The target is a HicA family toxin from a Chloroflexota bacterium, the toxin half of an addiction module, and the sequence here may be just one domain of it. The binder is a nanobody of 120 residues.

Target: MLISEARAVAKRDNRVDAMRRNPSSVRFDDLCRLLEDHGFTMRPHSGGSHRVFRHPQLADNLSIPERRPAVRAVYVKKALRAIDAIEEE

Starting nanobody: QVQLQESGGGLVQPGGSLRLSCAASGSISSKNVMGWYRQTPGNQRELVATINSGGDTLYADSLKGRFTISRENAENTVYLQMNSLKPEDTAIYYCKYRSFITITDSTKYWGQGTQVTVSS

Structure prediction before any mutation:
Amino acid sequence: MLISEARAVAKRDNRVDAMRRNPSSVRFDDLCRLLEDHGFTMRPHSGGSHRVFRHPQLADNLSIPERRPAVRAVYVKKALRAIDAIEEE
Amino acid sequence: QVQLQESGGGLVQPGGSLRLSCAASGSISSKNVMGWYRQTPGNQRELVATINSGGDTLYADSLKGRFTISRENAENTVYLQMNSLKPEDTAIYYCKYRSFITITDSTKYWGQGTQVTVSS
Repeated sequence: MLISEARAVAKRDNRVDAMRRNPSSVRFDDLCRLLEDHGFTMRPHSGGSHRVFRHPQLADNLSIPERRPAVRAVYVKKALRAIDAIEEE
Repeated sequence: QVQLQESGGGLVQPGGSLRLSCAASGSISSKNVMGWYRQTPGNQRELVATINSGGDTLYADSLKGRFTISRENAENTVYLQMNSLKPEDTAIYYCKYRSFITITDSTKYWGQGTQVTVSS
């Protein structure tokens, strides 16, 4: 069931499904990689606790707080909803 | 409610150029994404290009370099410059407007479409 994808396509990404099922256990680095694989660009670090992402199909930035060992589930869910918003095309 | 008016379609020979325009009117949001999609008979609409209100662009990979999307925010108008047109570019081109309430929630509006025909 594991699919290795060097370039995330608009179709299916098993990491999205896994994170949706268990949003409390998502590492920050894994979420950042997922977002970048789905066409988001991380803005340069501003020195704060949040990392900011842009996507050409979204009108606003997506801001995700860095947290260890895992990102708070509410922000994982927000990121997944942002991915859904660009893939409905 | 947003209304979209497309223009600029027509018949052109292979290698030619066309410029499509789409003007949005009505309840315009400062937080929006506009784009162009195209459809051939029997197929789903496919992305051509999008541009958000900040100017970030996305193109379908197969069209990169031949088509350019741009916008005039003061007039809520988006343009698609199409160069080096090929017969396979023949389609109905649709303008799409997405008005965002939150980062993820949007209302979507479609234009009526404009026919582009590339034929010798």

The site on the target takes in a loop from R54 to D60, the strand residue L62, a helix bearing K77, K78, R81, A82 and A85, and E89 at the chain's end. Both chains are numbered sequentially, without an antibody numbering scheme. The structures and binding effects that follow may be plausible, but they are computed rather than measured.

What happens if the nanobody takes I51->D and R98->Y together? I51, in CDR2, only grazes the target's P56, while R98, in CDR3, hydrogen-bonds to the backbone of the target's Q57 and A85. By the model, this mutant is far less likely to bind than the starting design, and no reliable pose emerges. Losing the arginine's hydrogen bonds could be responsible, as could putting a charge in place of isoleucine, but the pair cannot tell us which.

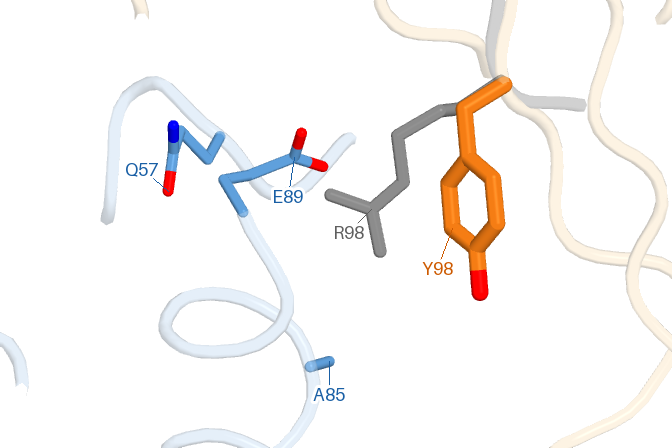
R98->Y near the target's Q57, A85 and E89, with the mutant laid onto the earlier pose, the old side chain in gray, the new one in orange and target residues in blue. Dashes in these pictures mark polar contacts in a single prediction; the text counts only contacts that most of the models share.

What about Y59->F, which removes a hydroxyl from a CDR2 residue with no lasting hold on the target? The predicted chance of binding stays about the same. Phenylalanine makes no consistent contact either, so the hydroxyl seems to matter little. The starting design stays.

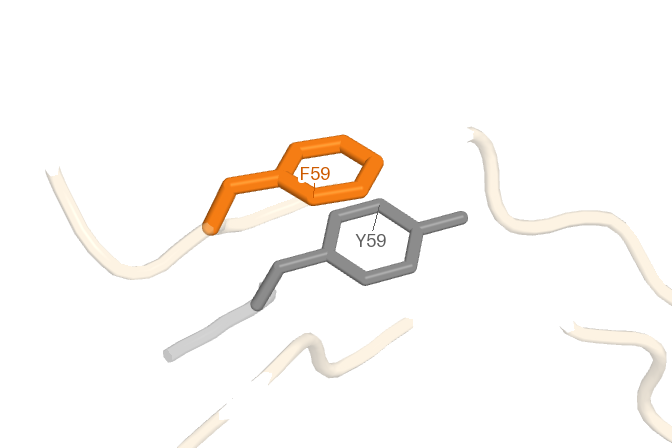
Y59->F, with no target residue close enough to be drawn.

How does V33->N fare in CDR1, where valine rests against the target's Q57, L58 and A59? The model finds the mutant less likely to bind. Asparagine keeps touching Q57 and hydrogen-bonds to the backbone of P56, but gives up L58 and A59. The binder's N52 also loses its contacts with H55 and P56, and R98 its bond to Q57. A compact nonpolar side chain probably seats this loop better than a polar one.

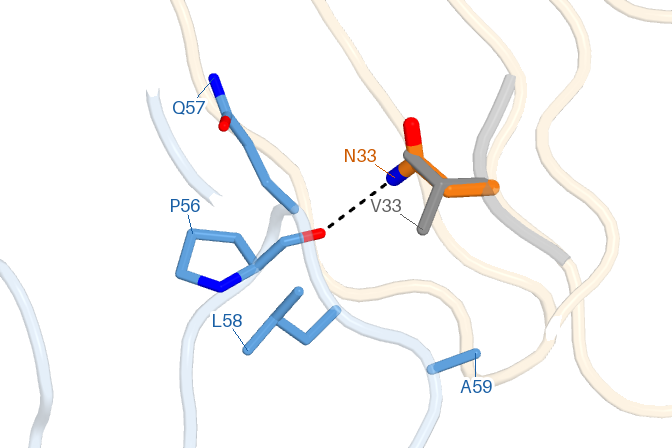
V33->N beside the target's P56, Q57, L58 and A59.

Next door, the binder's N32 just brushes the target's A59, so what does N32->R do? Binding is about as likely as before, by the model. Arginine also only skims A59, and its extra length and charge appear to find no partner. The change is not kept.

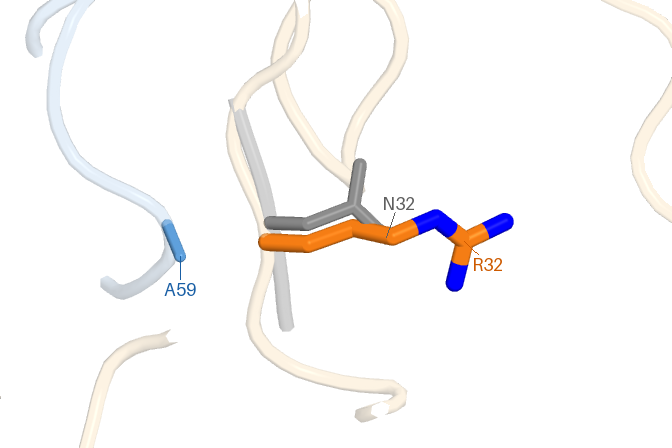
N32->R near the target's A59.

What comes of T50->V, at a CDR2 position in faint contact with the target's P56 and Q57? This mutant is more likely to bind, by the model, and becomes the best design so far. Valine now packs against P56. It has nearly the shape of threonine with a methyl in place of the hydroxyl, which plausibly suits the nonpolar proline ring.

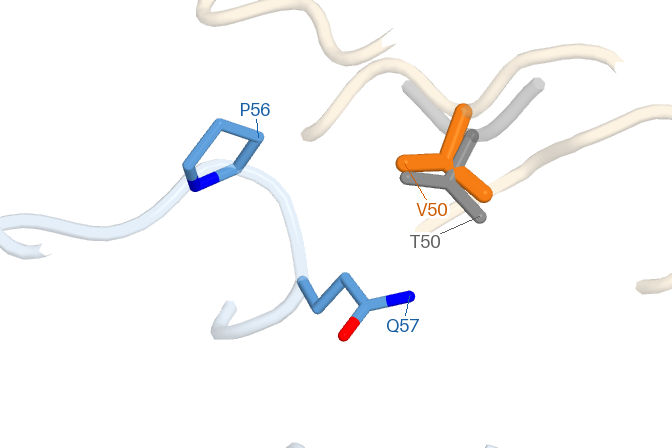
T50->V beside the target's P56 and Q57.

With V50 in place, does K31->R make a difference? This CDR1 lysine lies against the target's D60 and forms a salt bridge with it. The model rates the mutant about level with the best design so far. Arginine keeps the bridge without the packing, while the binder's V33 loses A59 and its Y37 loses a hydrogen bond to E89. Either positive side chain seems to serve, and lysine stays.

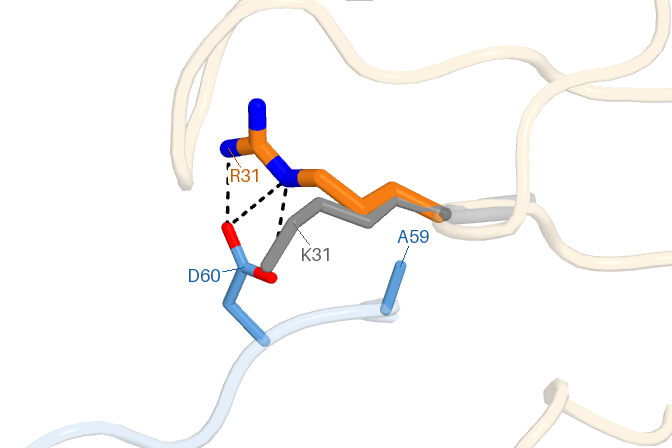
K31->R near the target's A59 and D60.

Where does I103->D lead, given that this CDR3 isoleucine presses against the target's D60 and L62? Binding becomes less likely in the prediction. Aspartate does touch the target's K78 and forms salt bridges with K78 and R81. However, the binder's F100 comes away from A59, and its T104 from R81 and A82. Exposed charge pairs compete with water, and these probably do not repay the packing that a larger, less polar residue supports.

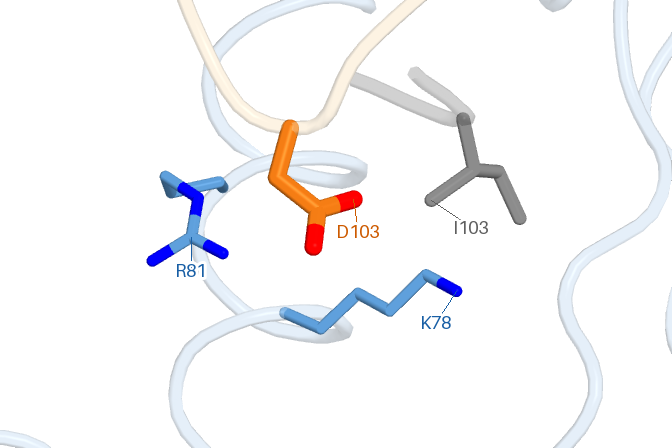
I103->D near the target's K78 and R81, with the earlier binder laid onto the new pose.

What does R98->Y do alone? In the best design so far, the arginine lies along the target's E89 and forms a salt bridge with it. The mutant is much less likely to bind, by the model, which cannot place it with confidence. Tyrosine lacks the positive charge and flexible reach that presumably hold this part of the interface. This change could account for the earlier double mutant's result, leaving the effect of I51->D unknown.

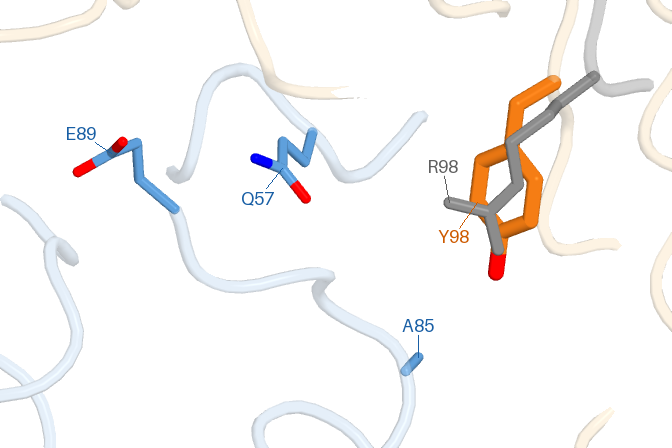
R98->Y near the target's Q57, A85 and E89.

How about L58->F in the binder's CDR2, where leucine sits against the target's P56 and Q57? By the model, the mutant is less likely to bind. Phenylalanine retains only P56. The binder's Y37 and K96 switch from the target's E89 to E87, and R98 trades its E89 salt bridge for a hydrogen bond to the A85 backbone. The ring may fit less well than leucine and shift the whole pose.

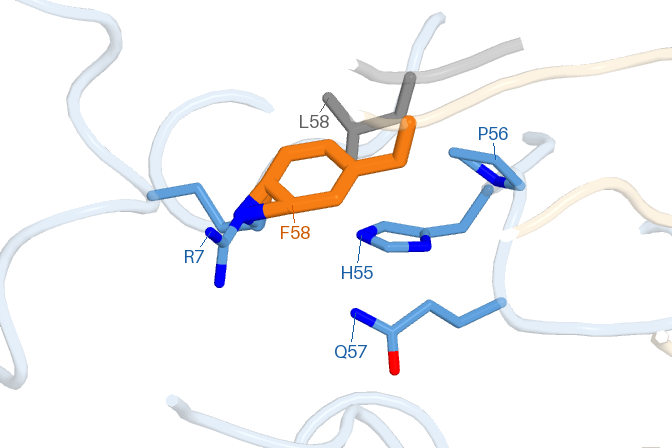
The binder's L58->F near the target's R7, H55, P56 and Q57.

What should we expect of T107->I, at a CDR3 position with no regular target contact? The model makes this mutant more likely to bind, and it takes over as the best design so far. Isoleucine has no regular contact either, and the binder's V33 loses A59 while its I103 loosens from D60 and L62. The contacts do not explain the gain, though an effect on the shape of CDR3 is possible.

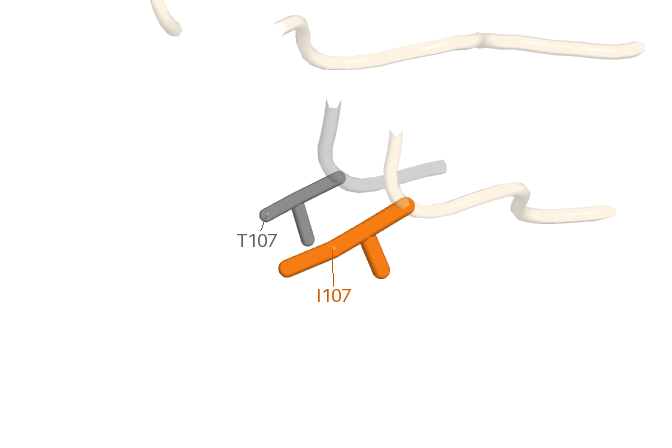
T107->I, with no target residue near enough to be shown.

On the design carrying V50 and I107, how does T57->L do? This CDR2 threonine has only glancing contact with the target's P56. The modelled likelihood of binding hardly moves. Leucine merely grazes the target's I3 and P56, and the binder's V33 regains A59. The position probably lies too near the rim for added bulk to help, and threonine stays.

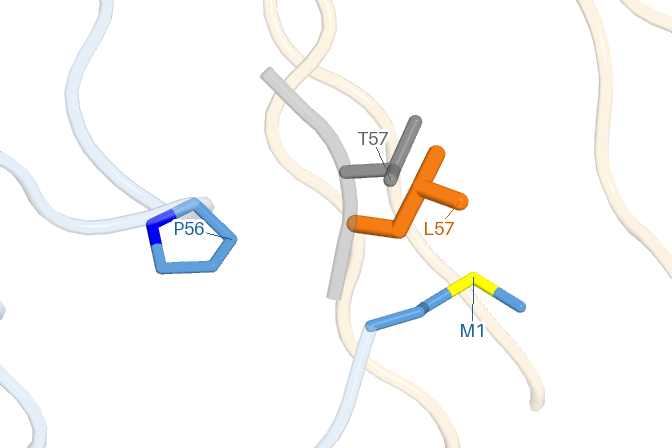
T57->L near the target's M1 and P56.

What follows from combining K31->H and D56->M? The binder's K31 has its salt bridge with D60, and its D56 lies against the target's R54 and P56, forming a salt bridge with R54. Together the changes leave the nanobody far less likely to bind, by the model. Histidine touches and hydrogen-bonds to D60, and methionine packs against R54, H55 and P56, but neither makes a salt bridge. The binder's K96 and R98 also lose their bridges to E89, despite new contacts from V33, Y37 and L47. Lost charge pairing is a likely cause, though neither change can be singled out.

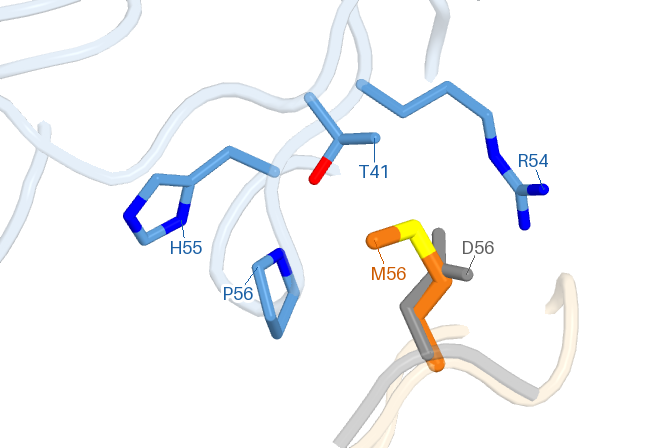
D56->M near the target's T41, R54, H55 and P56.

And K96->P, at the base of CDR3, where lysine forms a salt bridge with the target's E89? The model judges binding much less likely. Proline makes no lasting contact, and R98 lets go of both E89 and the Q57 backbone, although the binder's V33 and I103 recover some packing. Proline removes the charge and also restricts the backbone, so it may disturb how the loop presents R98.

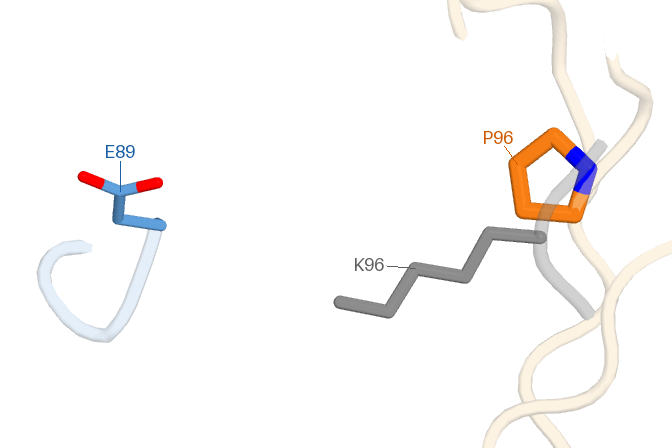
K96->P near the target's E89.

What if K31->R comes together with I103->Y? The binder's K31 still pairs with D60, while I103 now only brushes the target's L58, D60, N61 and K78. This mutant is more likely to bind, by the model, and is carried forward with both changes. Arginine maintains the D60 salt bridge, and tyrosine packs against D60 and K78 while hydrogen-bonding to the K78 backbone. Its long ring appears to span the gap between the target's loop and helix. Since K31->R alone made little difference earlier, tyrosine is the likelier contributor, though it is not tested alone.

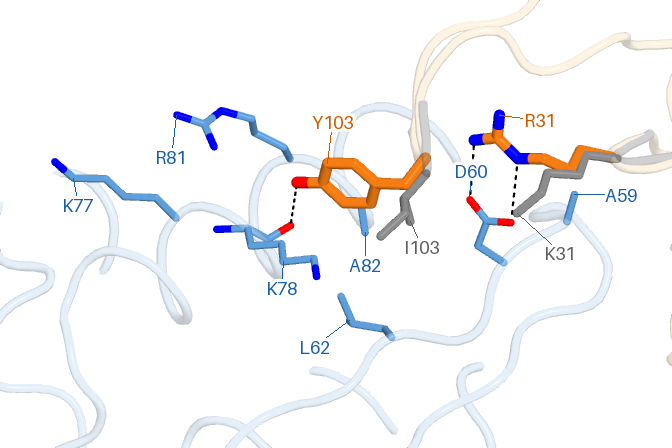
I103->Y and K31->R with the target's A59, D60, L62, K77, K78, R81 and A82.

How does the nanobody take V33->H, with valine now resting on the target's Q57 and L58? It is far less likely to bind in the prediction, and no dependable pose is found. Histidine is both larger and more polar than valine. Taken with the asparagine result, this suggests a snug spot suited to a small nonpolar residue.

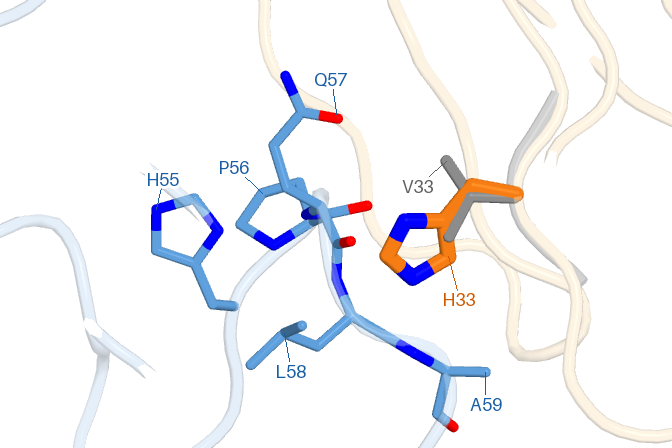
V33->H near the target's H55 through A59, with the mutant laid onto the earlier pose.

What about L58->I, exchanging the binder's leucine on the target's P56 for its isomer? The model puts this mutant's chance of binding below that of the best design so far. Isoleucine keeps P56 and reaches the target's M1 and I3. Yet the binder's R98 stops packing on E89, K108 loses its salt bridge to E89, and T104 leaves A82. As with phenylalanine, a different shape here seems to unsettle distant contacts.

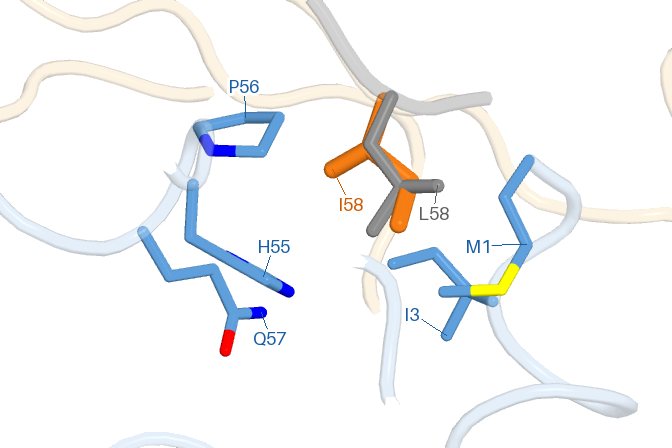
The binder's L58->I near the target's M1, I3, H55, P56 and Q57.

What do N52->I and D56->N do together in CDR2? N52 touches the target's P56 and hydrogen-bonds to the backbone of its H55 and L58, while D56 lies against R54 and P56 and pairs with the charge of R54. By the model, the mutant is much less likely to bind, and its placement is uncertain. Isoleucine's side chain cannot make those hydrogen bonds, and asparagine cannot make the salt bridge. Either loss, or both, could explain the result.

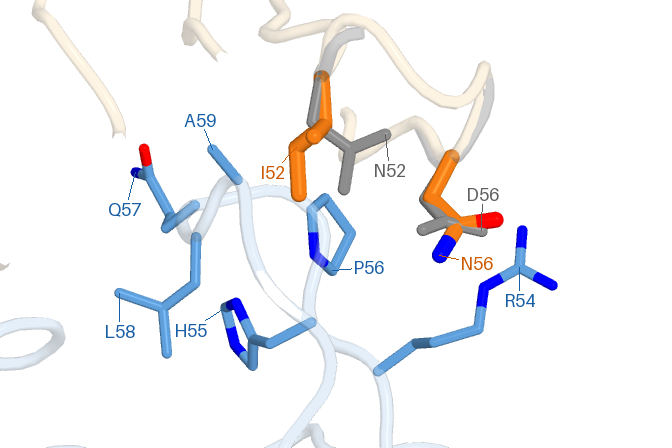
N52->I and D56->N near the target's R54 through A59, with the mutant laid onto the earlier pose.

The best design overall carries K31->R, T50->V, I103->Y and T107->I. By the model, it is far more likely to bind than the starting nanobody, and its interface is predicted with confidence.

Final nanobody: QVQLQESGGGLVQPGGSLRLSCAASGSISSRNVMGWYRQTPGNQRELVAVINSGGDTLYADSLKGRFTISRENAENTVYLQMNSLKPEDTAIYYCKYRSFITYTDSIKYWGQGTQVTVSS

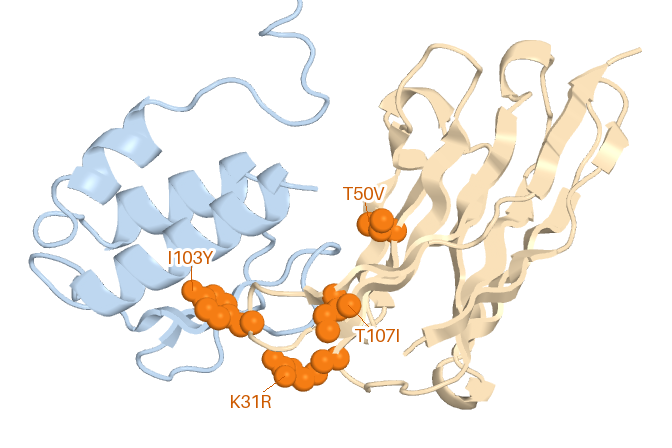
The whole final complex, with the target in pale blue, the binder in pale orange and the side chains that differ from the start as orange spheres.

So what does this target want from a binder? Along its P56 to A59 loop, the predictions favor closely fitted nonpolar side chains: valine at binder positions 33 and 50 and leucine at 58, with F100 alongside and N52 bonding to the loop's backbone. They favor complementary charges around that core, with lysine or arginine at 31 for the target's D60, aspartate at 56 for R54, and K96 and R98 for E89, joined by K108. The evidence for N52, D56 and the charge at 31 comes from paired changes, and F100 and K108 are never varied. Toward the helix, the predictions favor tyrosine at 103, with T104 lying on the target's R81, A82 and A85. They also prefer isoleucine at 107, for reasons the contacts leave open.

The changes tried at binder positions 32, 57 and 59 make little predicted difference. The predictions argue against polar or larger residues at 33, phenylalanine or isoleucine at 58, aspartate at 103, and giving up the positive residues at 96 and 98. A new hydrogen bond or salt bridge is not favored here when it costs the contacts that already seat the binder.